Mutations in an antibody Fv against an Enterococcus protein

The target was a 4'-phosphopantetheinyl transferase domain-containing protein from Enterococcus, or possibly one domain of it: MMDEAIIILKEQVGITTQETDWGFESVTAEREELDPTIIKVTNTDLPKLVLTHLYLYVEQESGKDFVVYFITDTTSSCEYTRGILVEGKLHWYSYGESHD

The starting Fv, numbered sequentially along each chain: VH: QVQLQQSGPEDVKPGASVKISCKASGYANTFGVYNWNWVKQSPGKGLEWLAHIIIEFLIRYNPSLKSRATLTVDKSSSTVYLELRSLTSEDSSVYYCARGKGRFFGEPIGYWGQGTTVTVSS VL: DIVMTQTPSSLPVSLGDQASISCRSSQSLLLSNGENLLEWYLQKPGQSPKLLIYKASNRFSGVPDRFSGSGSGTDFTLKISRVEAEDLGIYYCFQKYQSPLTFGAGTKLELK

This is the structural model for those sequences.
């Protein structure tokens, strides 16, 4: 997922980064706990419990923060959606690969 | 320097609602990049985590609130709110807001407001 | 819910003593990256809680080096090498591994 966060930021925002530029965190959440803007852009029903993977890059000159997130099942075997928050606001999103 | 100023004490009757505010000063442009927390302390008891938010991503509540609470944010005033509804005497407590050092929930919760006392009496 | 068990509930000390406070969690707090999502707080009478230690062993800014945290997984310890009067109060451990986030019941550090 780190490599994918680096690629997504470069492709969608035009910023090149290295692994050492990023922090990451994974947090279990119930689907009702997700912000409505995140839920609205998923194309599948989320299970009751998901794992949220957050990758943080802070641009040194501006202090702007970029979060690449991935939402998966609790085993990280199925991805439901991914996206970019810029300064806490949804900038870009896509769905993950389904078993379909 | 980060300062968190909470609203003043509340004396209310059972069944009422209160809305506690927590105003952050000194970080107007970076308000949205931190995680925010609410913590309760009943008289003579320990601390109970109530809720936290990553703005525009995730809000989690302690189930002990039984859906009686709403955490909201006003970015324009750099203020976080906790609304508590259907109050009982068990809600009589000091309520603290607290800010994490960064966006991630794993970041240390290093900055605390002074507390807001809510007294629910019949 | 993750239950946090602190021992002892009360710890009488003399100034200058070493103090040791235990915190045990009902589940591991260890992330795959090797970090433990455990914090230690001190609350003095009439004050807000103050963060002492985060991620089990890191001192927060401004915390004296007489405070040290150790442990991993389910067993954690806070040590104070030489207790000072300003260290008296109630100590809480706090897990941030799983919602709901939970505190221990507290350990009161008090003079003999």
């Amino acid at each position: 997922m780190m490599d994918e966060a680096i690629i997504i930021l470069k492709e969608q925002v035009g910023i090149t980064t290295q692994e050492t530029d990023w922090g990451f965190e994974s947090v279990t959440a119930e689907r009702e706990e997700l912000d409505p803007t995140i839920i609205k852009v998923t194309n599948t029903d989320l299970p009751k419990l998901v794992l949220t993977h957050l990758y943080l890059y802070v641009e040194q000159e501006s202090g702007k923060d970029f979060v690449v997130y991935f939402i998966t099942d609790t085993t990280s075997s199925c991805e439901y959606t991914r996206g970019i928050l810029v300064e806490g606001k949804l900038h870009w999103y896509s769905y993950g690969e389904s078993h379909d | 320097q980060v300062q968190l100023q909470q609203s003043g004490p509340e004396d209310v009757k059972p069944g009422a609602s209160v809305k506690i505010s927590c105003k952050a000063s000194g970080y107007a442009n970076t308000f949205g990049v931190y995680n925010w927390n609410w913590v309760k302390q009943s008289p003579g008891k320990g601390l109970e985590w109530l809720a936290h938010i990553i703005i525009e991503f995730l809000i989690r509540y302690n189930p002990s609130l039984k859906s009686r609470a709403t955490l909201t944010v006003d970015k324009s005033s750099s203020t976080v709110y906790l609304e508590l509804r259907s109050l009982t005497s068990e809600d009589s407590s000091v309520y603290y807001c607290a800010r994490g050092k960064g966006r991630f929930f794993g970041e240390p919760i290093g900055y605390w407001g002074q507390g807001t006392t809510v007294t629910v009496s019949s | 819910d993750i239950v946090m068990t602190q021992t002892p509930s009360s710890l009488p000390v003399s100034l200058g003593d070493q103090a040791s406070i235990s915190c045990r969690s009902s589940q591991s707090l260890l992330l795959s990256n090797g970090e433990n999502l455990l914090e230690w707080y001190l609350q003095k009478p009439g004050q807000s809680p103050k963060l002492l230690i985060y991620k089990a062993s890191n001192r927060f800014s401004g915390v004296p080096d007489r405070f040290s945290g150790s442990g991993s997984g389910t067993d954690f310890t806070l040590k104070i090498s030489r207790v000072e009067a300003e260290d008296l109060g109630i100590y809480y451990c706090f897990q941030k591994y799983q919602s709901p986030l939970t505190f221990g019941a507290g350990t009161k550090l008090e003079l003999k």

Nobody measured binding here; every structure and outcome came from computational prediction.

1. We begin with heavy V33K and heavy L58K. Predicted affinity went down. Heavy V33, in CDR-H1, had rested against target D65, and heavy L58, in CDR-H2, against target V27, A29 and E33. The variant could not be placed reliably. Lysine may have suited that partly nonpolar patch poorly, but either mutation could have been responsible.

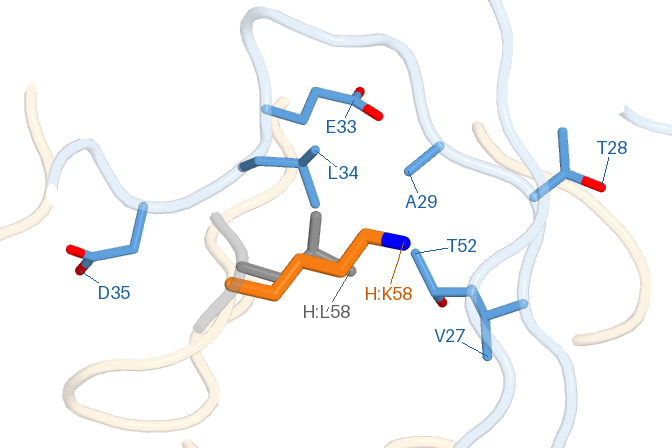
Heavy L58K overlaid on the parent's pose near target V27, A29 and E33, with the old side chain gray, the new one orange and target residues blue. Only one of the repeated predictions is pictured each time, with dashes for its possible hydrogen bonds; the description keeps to bonds found in a majority of the models.

2. With heavy F104I, in CDR-H3, the modelled complex was less favorable than the parent, still the starting design. The phenylalanine had lain across target G23, F24, E25, L54 and L56; isoleucine gave no dependable pose. Both are hydrophobic, so this strand surface probably needed the broad, flat ring.

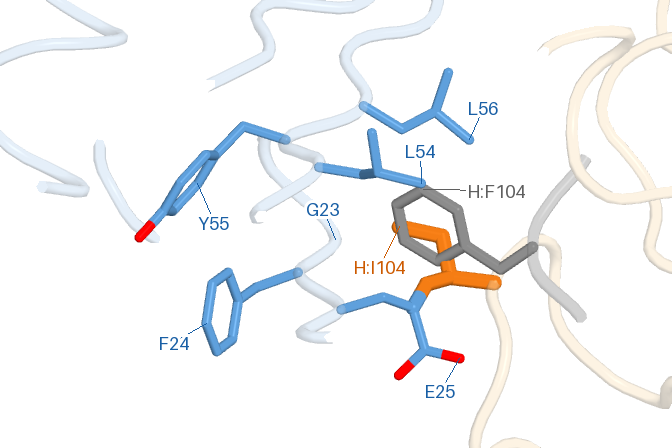
Heavy F104I beside target G23, F24, E25, L54 and L56.

3. Heavy E56R with heavy G106N came out ahead in the prediction and became the parent. Heavy E56 had touched target G88; arginine formed a salt bridge with target D65 and hydrogen-bonded to the E87 backbone. Heavy N106 only grazed target E25, losing glycine's backbone bond. Heavy R103 gave up its bridge to target D65, while framework heavy K75 reached target G63, D65 and E87. Reversing a charge beside two acids was the plausible, though unisolated, cause.

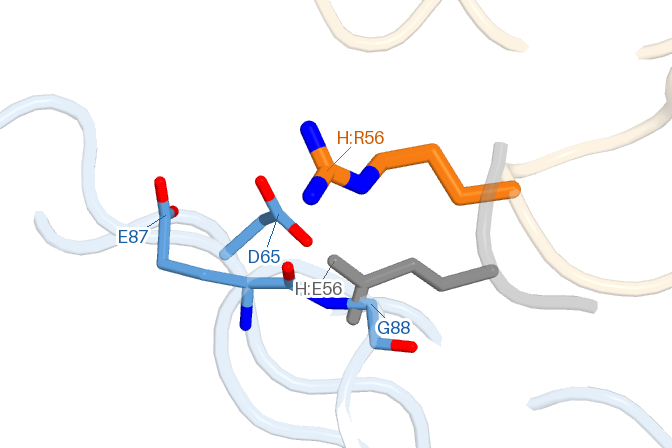
Heavy E56R near target D65, E87 and G88, with the parent overlaid on the variant's pose.

4. Set against this new parent, heavy L58N with heavy F105Y had inferior predicted binding. The leucine had contacted target A29, E33 and L34, and heavy F105 had made a backbone hydrogen bond to target E25. No trustworthy pose emerged. Both mutations added polarity, and I cannot separate their effects.

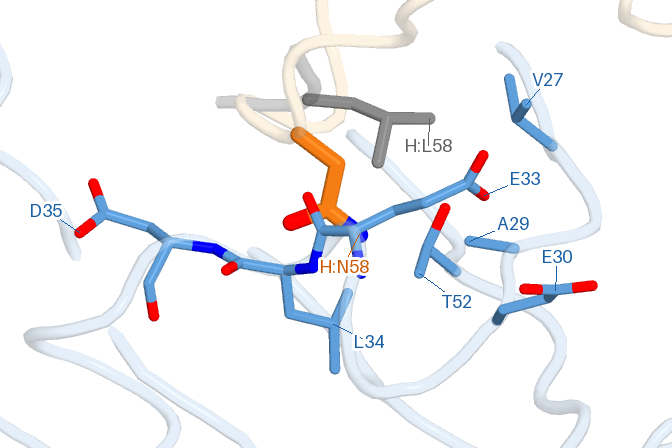
Heavy L58N overlaid on the parent's pose near target A29, E33 and L34.

5. For heavy F57Y with heavy F104L, the computed interface was worse than the parent's. Heavy F57, in CDR-H2, had nestled among target L34, I38, T52, L54, Y69 and L85. Tyrosine kept only I38 and L85 and added D35, perhaps because its hydroxyl resisted burial. Heavy L104 touched target G23, F24 and E25 but lost L56.

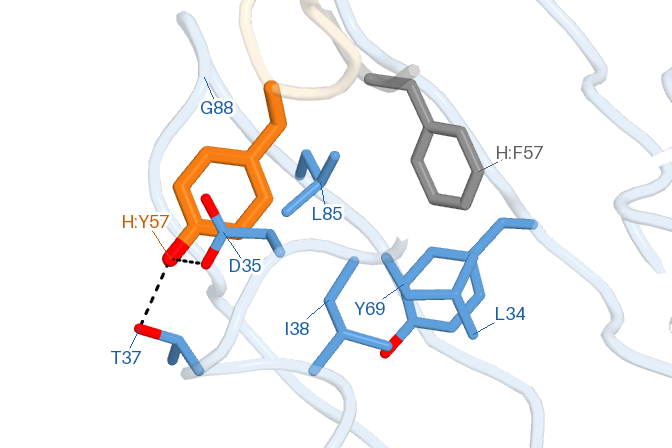
Heavy F57Y among target L34, D35, I38, Y69 and L85.

6. After heavy N29K and heavy R103Y, predicted affinity improved, and both were carried forward. Neither residue at heavy 29 touched the target consistently. At heavy 103, arginine had lain on target L56 and V58; tyrosine lay on L56 and V67, where a neutral ring plausibly suited the nonpolar surface better. Heavy F105 gained contact with target V27, although heavy K75 lost its bridge to target D65.

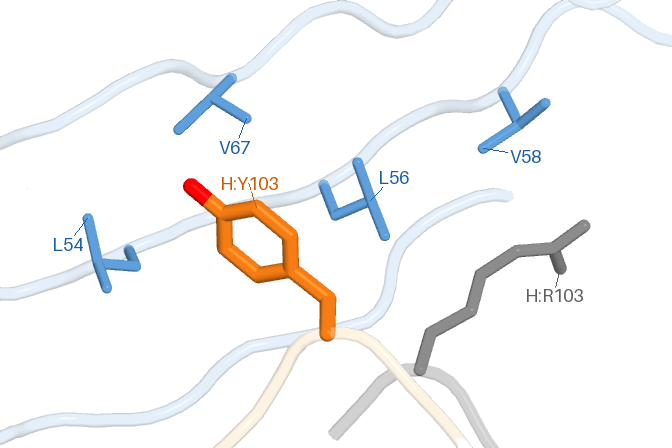
Heavy R103Y beside target L56, V58 and V67.

7. With heavy I59T and heavy R60N, both in CDR-H2, predicted affinity fell sharply. Heavy I59 had made a backbone-to-backbone hydrogen bond with target E33. Heavy R60 had lain against that same glutamate and bonded to the target T28 backbone. The variant had no reliable pose; asparagine may have lacked the reach and charge for arginine's job.

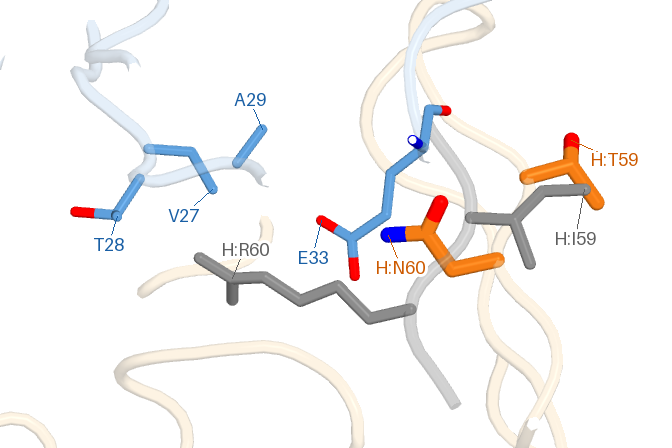
Heavy I59T and R60N near target T28 and E33.

8. In the modelled complex, heavy R56K bound less favorably than the parent. In this parent's pose, the arginine touched target G88 and hydrogen-bonded to its backbone. Lysine kept the touch but lost the bond. Notice that the charge was unchanged, so arginine's longer reach and extra hydrogen-bond donors probably mattered.

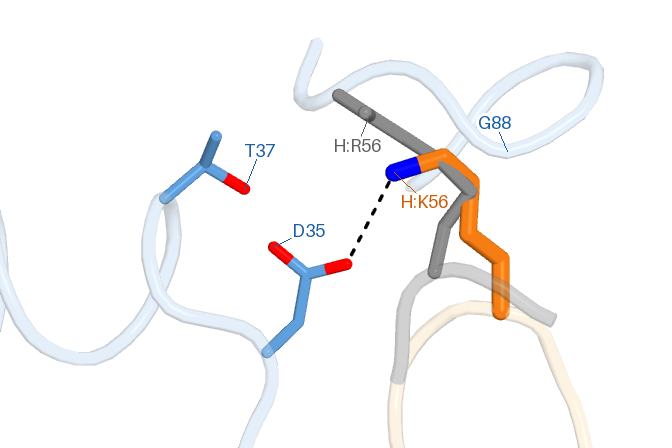
Heavy R56K beside target G88.

9. Heavy V33A with heavy I59T was predicted to finish ahead, and became the parent. Alanine merely brushed target D65, where valine had packed, and threonine preserved the backbone bond to target E33. These contacts did not explain the gain. But threonine was evidently tolerable here, which cast suspicion on heavy R60N in design 7.

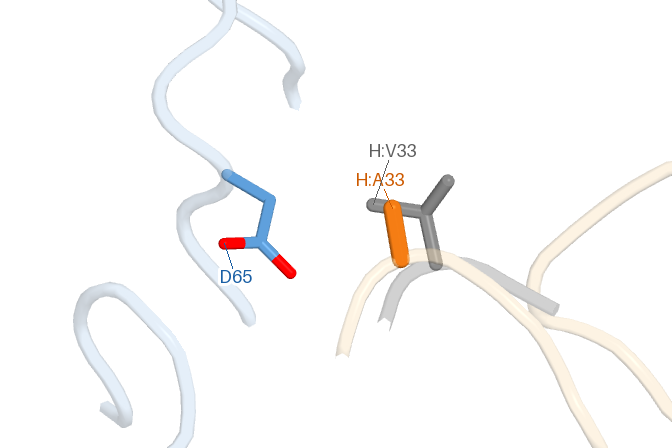
Heavy V33A beside target D65.

10. Compared with that parent, heavy I55L had superior computed binding and was kept. This CDR-H2 isoleucine had made no lasting contact, whereas leucine reached target L54 and L56. Heavy F57 and T59 lost their backbone bonds to target D35 and E33, respectively. Moving the side chain's branch outward apparently bought enough hydrophobic packing to outweigh both losses.

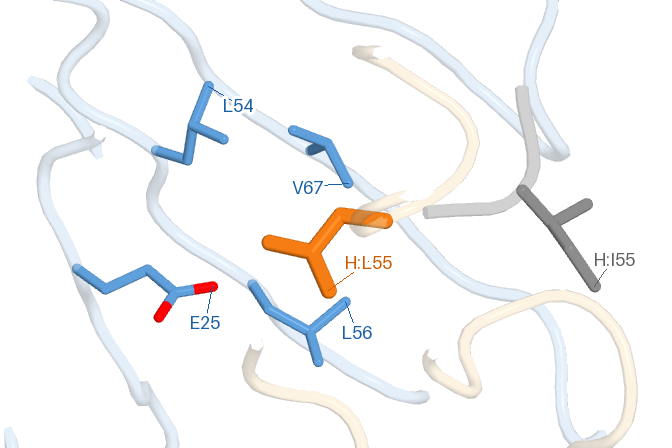
Heavy I55L near target L54 and L56, with the parent overlaid on the variant's pose.

11. For heavy K29R with heavy L58K, the predicted interface was far worse. By now heavy K29 was bonding to the target E61 backbone, while heavy L58 sat on target A29 and E33. The variant could not be positioned with confidence. As in design 1, lysine at heavy 58 was a suspect, but again it had company.

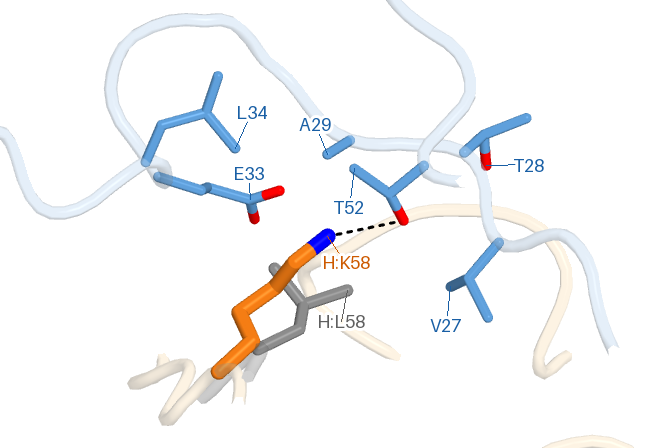
Heavy L58K near target A29 and E33.

12. After heavy L58Y and heavy N106Q, expected affinity was greatly reduced. Tyrosine traded leucine's contacts with target A29 and E33 for V27 and T52, and neighboring heavy F57 lost target L34. Glutamine retained the backbone bond to target E25 that asparagine made in this parent, and added packing there. I would infer that the bulky ring disturbed CDR-H2.

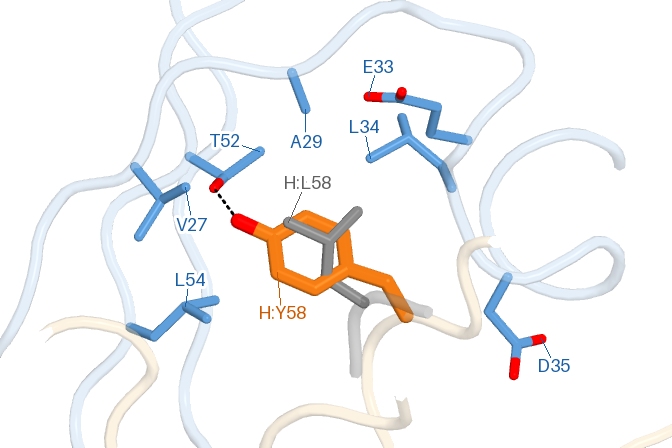
Heavy L58Y among target V27, A29, E33, L34 and T52.

13. With heavy T30S and heavy N106K, predicted affinity went up, giving us a new parent. Serine, in CDR-H1, kept threonine's contact with target V58 and added hydrogen bonds to target D65 and the G63 backbone. Lysine kept the backbone bond to target E25 and added a bond to the S26 backbone. Heavy K29 switched from target E61 to Q60, while heavy R56 and K75 packed against target D65 and E87, respectively. Either mutation's new bonds could have helped.

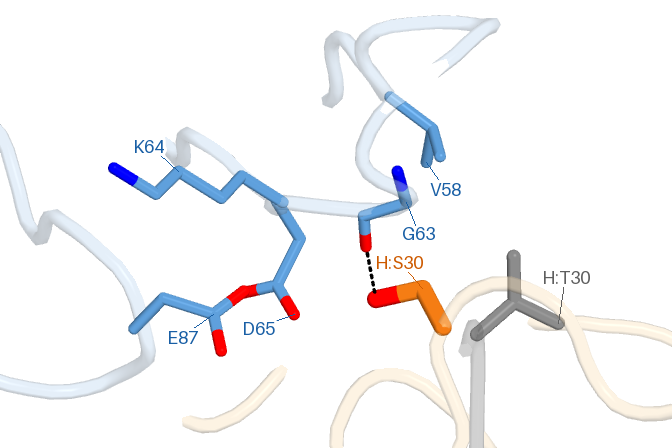
Heavy T30S beside target V58, G63 and D65.

14. In the modelled complex, heavy K29D with heavy F57N bound far less favorably. The lysine had touched target Q60 and G63 and bonded to the Q60 backbone; the phenylalanine had filled its hydrophobic pocket, now including target I71. No credible pose remained. An acid near an acidic loop and a small polar group in a greasy pocket were both plausible liabilities.

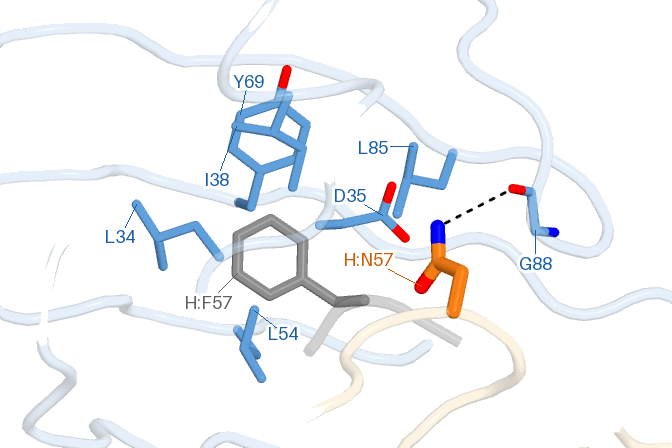
Heavy F57N near target L34, I38, L54, Y69 and L85.

15. Heavy Y103E with light S99D came out far behind in the prediction. Tyrosine had covered target L56 and V58; glutamate held only L56. In CDR-L3, serine had just skimmed target E33, and aspartate put a like charge beside it. Heavy S30 and R56 lost contacts with target D65, and heavy K106 its bond to target S26. Both new acids probably suited their surroundings poorly.

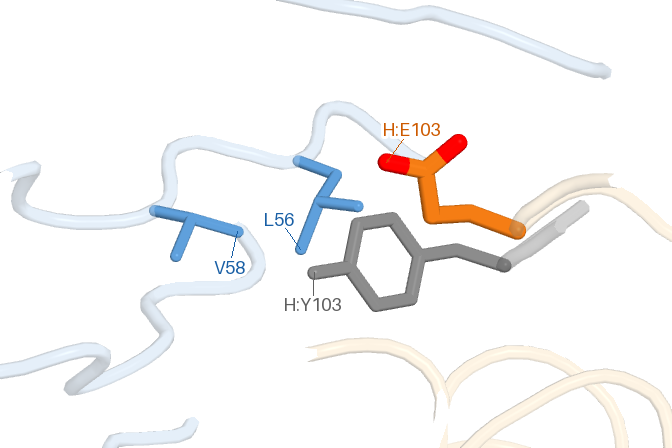
Heavy Y103E beside target L56 and V58.

16. Against the parent, heavy Y103F with heavy F104L had inferior modelled binding. Heavy F103 kept tyrosine's contacts with target L56 and V58, but heavy L104 lost target F24 and L56. The CDR-H2 backbone bonds lost in design 10 returned, while heavy K29 lost its bond to target Q60 and heavy S30 let go of target V58 and D65. Given design 2, losing the ring at heavy 104 seemed the likelier cause.

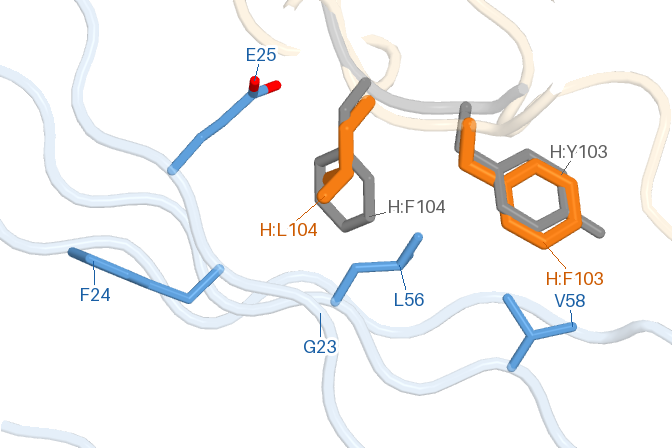
Heavy Y103F and F104L beside target G23, F24, E25, L56 and V58.

17. For heavy F57T with heavy F104Y, the computed interface was much worse. Threonine retained only target L85 from the pocket, and tyrosine only target G23 from the strand surface. The pose shifted, and heavy K75 and K106 lost their packing on target E87 and bond to target S26, respectively. Threonine was presumably too small, and even a ring at heavy 104 did not guarantee a fit.

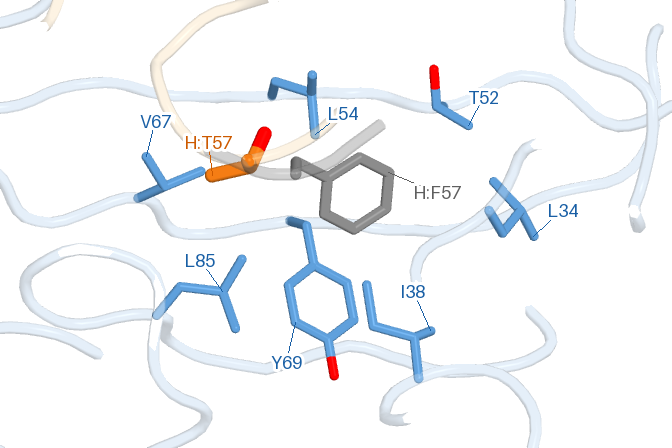
Heavy F57T among target L34, I38, T52, L54, Y69 and L85.

So the best was design 13, with a confidently modelled interface and far better predicted binding than the start. It carried heavy N29K, T30S, V33A, I55L, E56R, I59T, R103Y and G106K: VH: QVQLQQSGPEDVKPGASVKISCKASGYAKSFGAYNWNWVKQSPGKGLEWLAHIILRFLTRYNPSLKSRATLTVDKSSSTVYLELRSLTSEDSSVYYCARGKGYFFKEPIGYWGQGTTVTVSS VL: DIVMTQTPSSLPVSLGDQASISCRSSQSLLLSNGENLLEWYLQKPGQSPKLLIYKASNRFSGVPDRFSGSGSGTDFTLKISRVEAEDLGIYYCFQKYQSPLTFGAGTKLELK

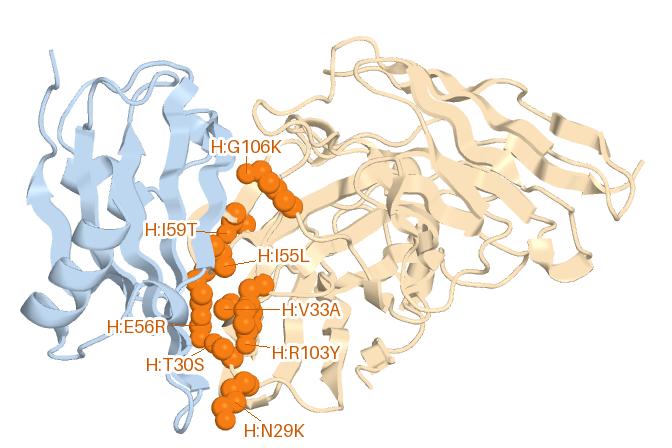
The whole final complex, with the target pale blue, the binder pale orange and side chains differing from the start as orange spheres.

What, then, did the predictions favor against this target? First, a hydrophobic center: phenylalanine at heavy 57 in the pocket around target L34, I38, Y69 and L85, and phenylalanine at heavy 104 across target G23 to E25 and L56. Around these, they favored leucine at heavy 55 and 58, and tyrosine at heavy 103 over target L56 and V58.

Second, they favored positive charges and hydrogen-bond donors along the rim: heavy R56 and K75 near target D65 and E87, heavy R60 by target T28 and E33, and heavy K29 and a small heavy S30 near target Q60 to D65. Heavy F105 and K106 held the strand at target E25 through backbone bonds.

They argued against adding acids, swapping heavy R56 for lysine, and replacing heavy F57, L58 or F104. Only heavy I55L, R56K and F104I were tried alone, so those were the firmest lessons; the rest were inferred from pairs.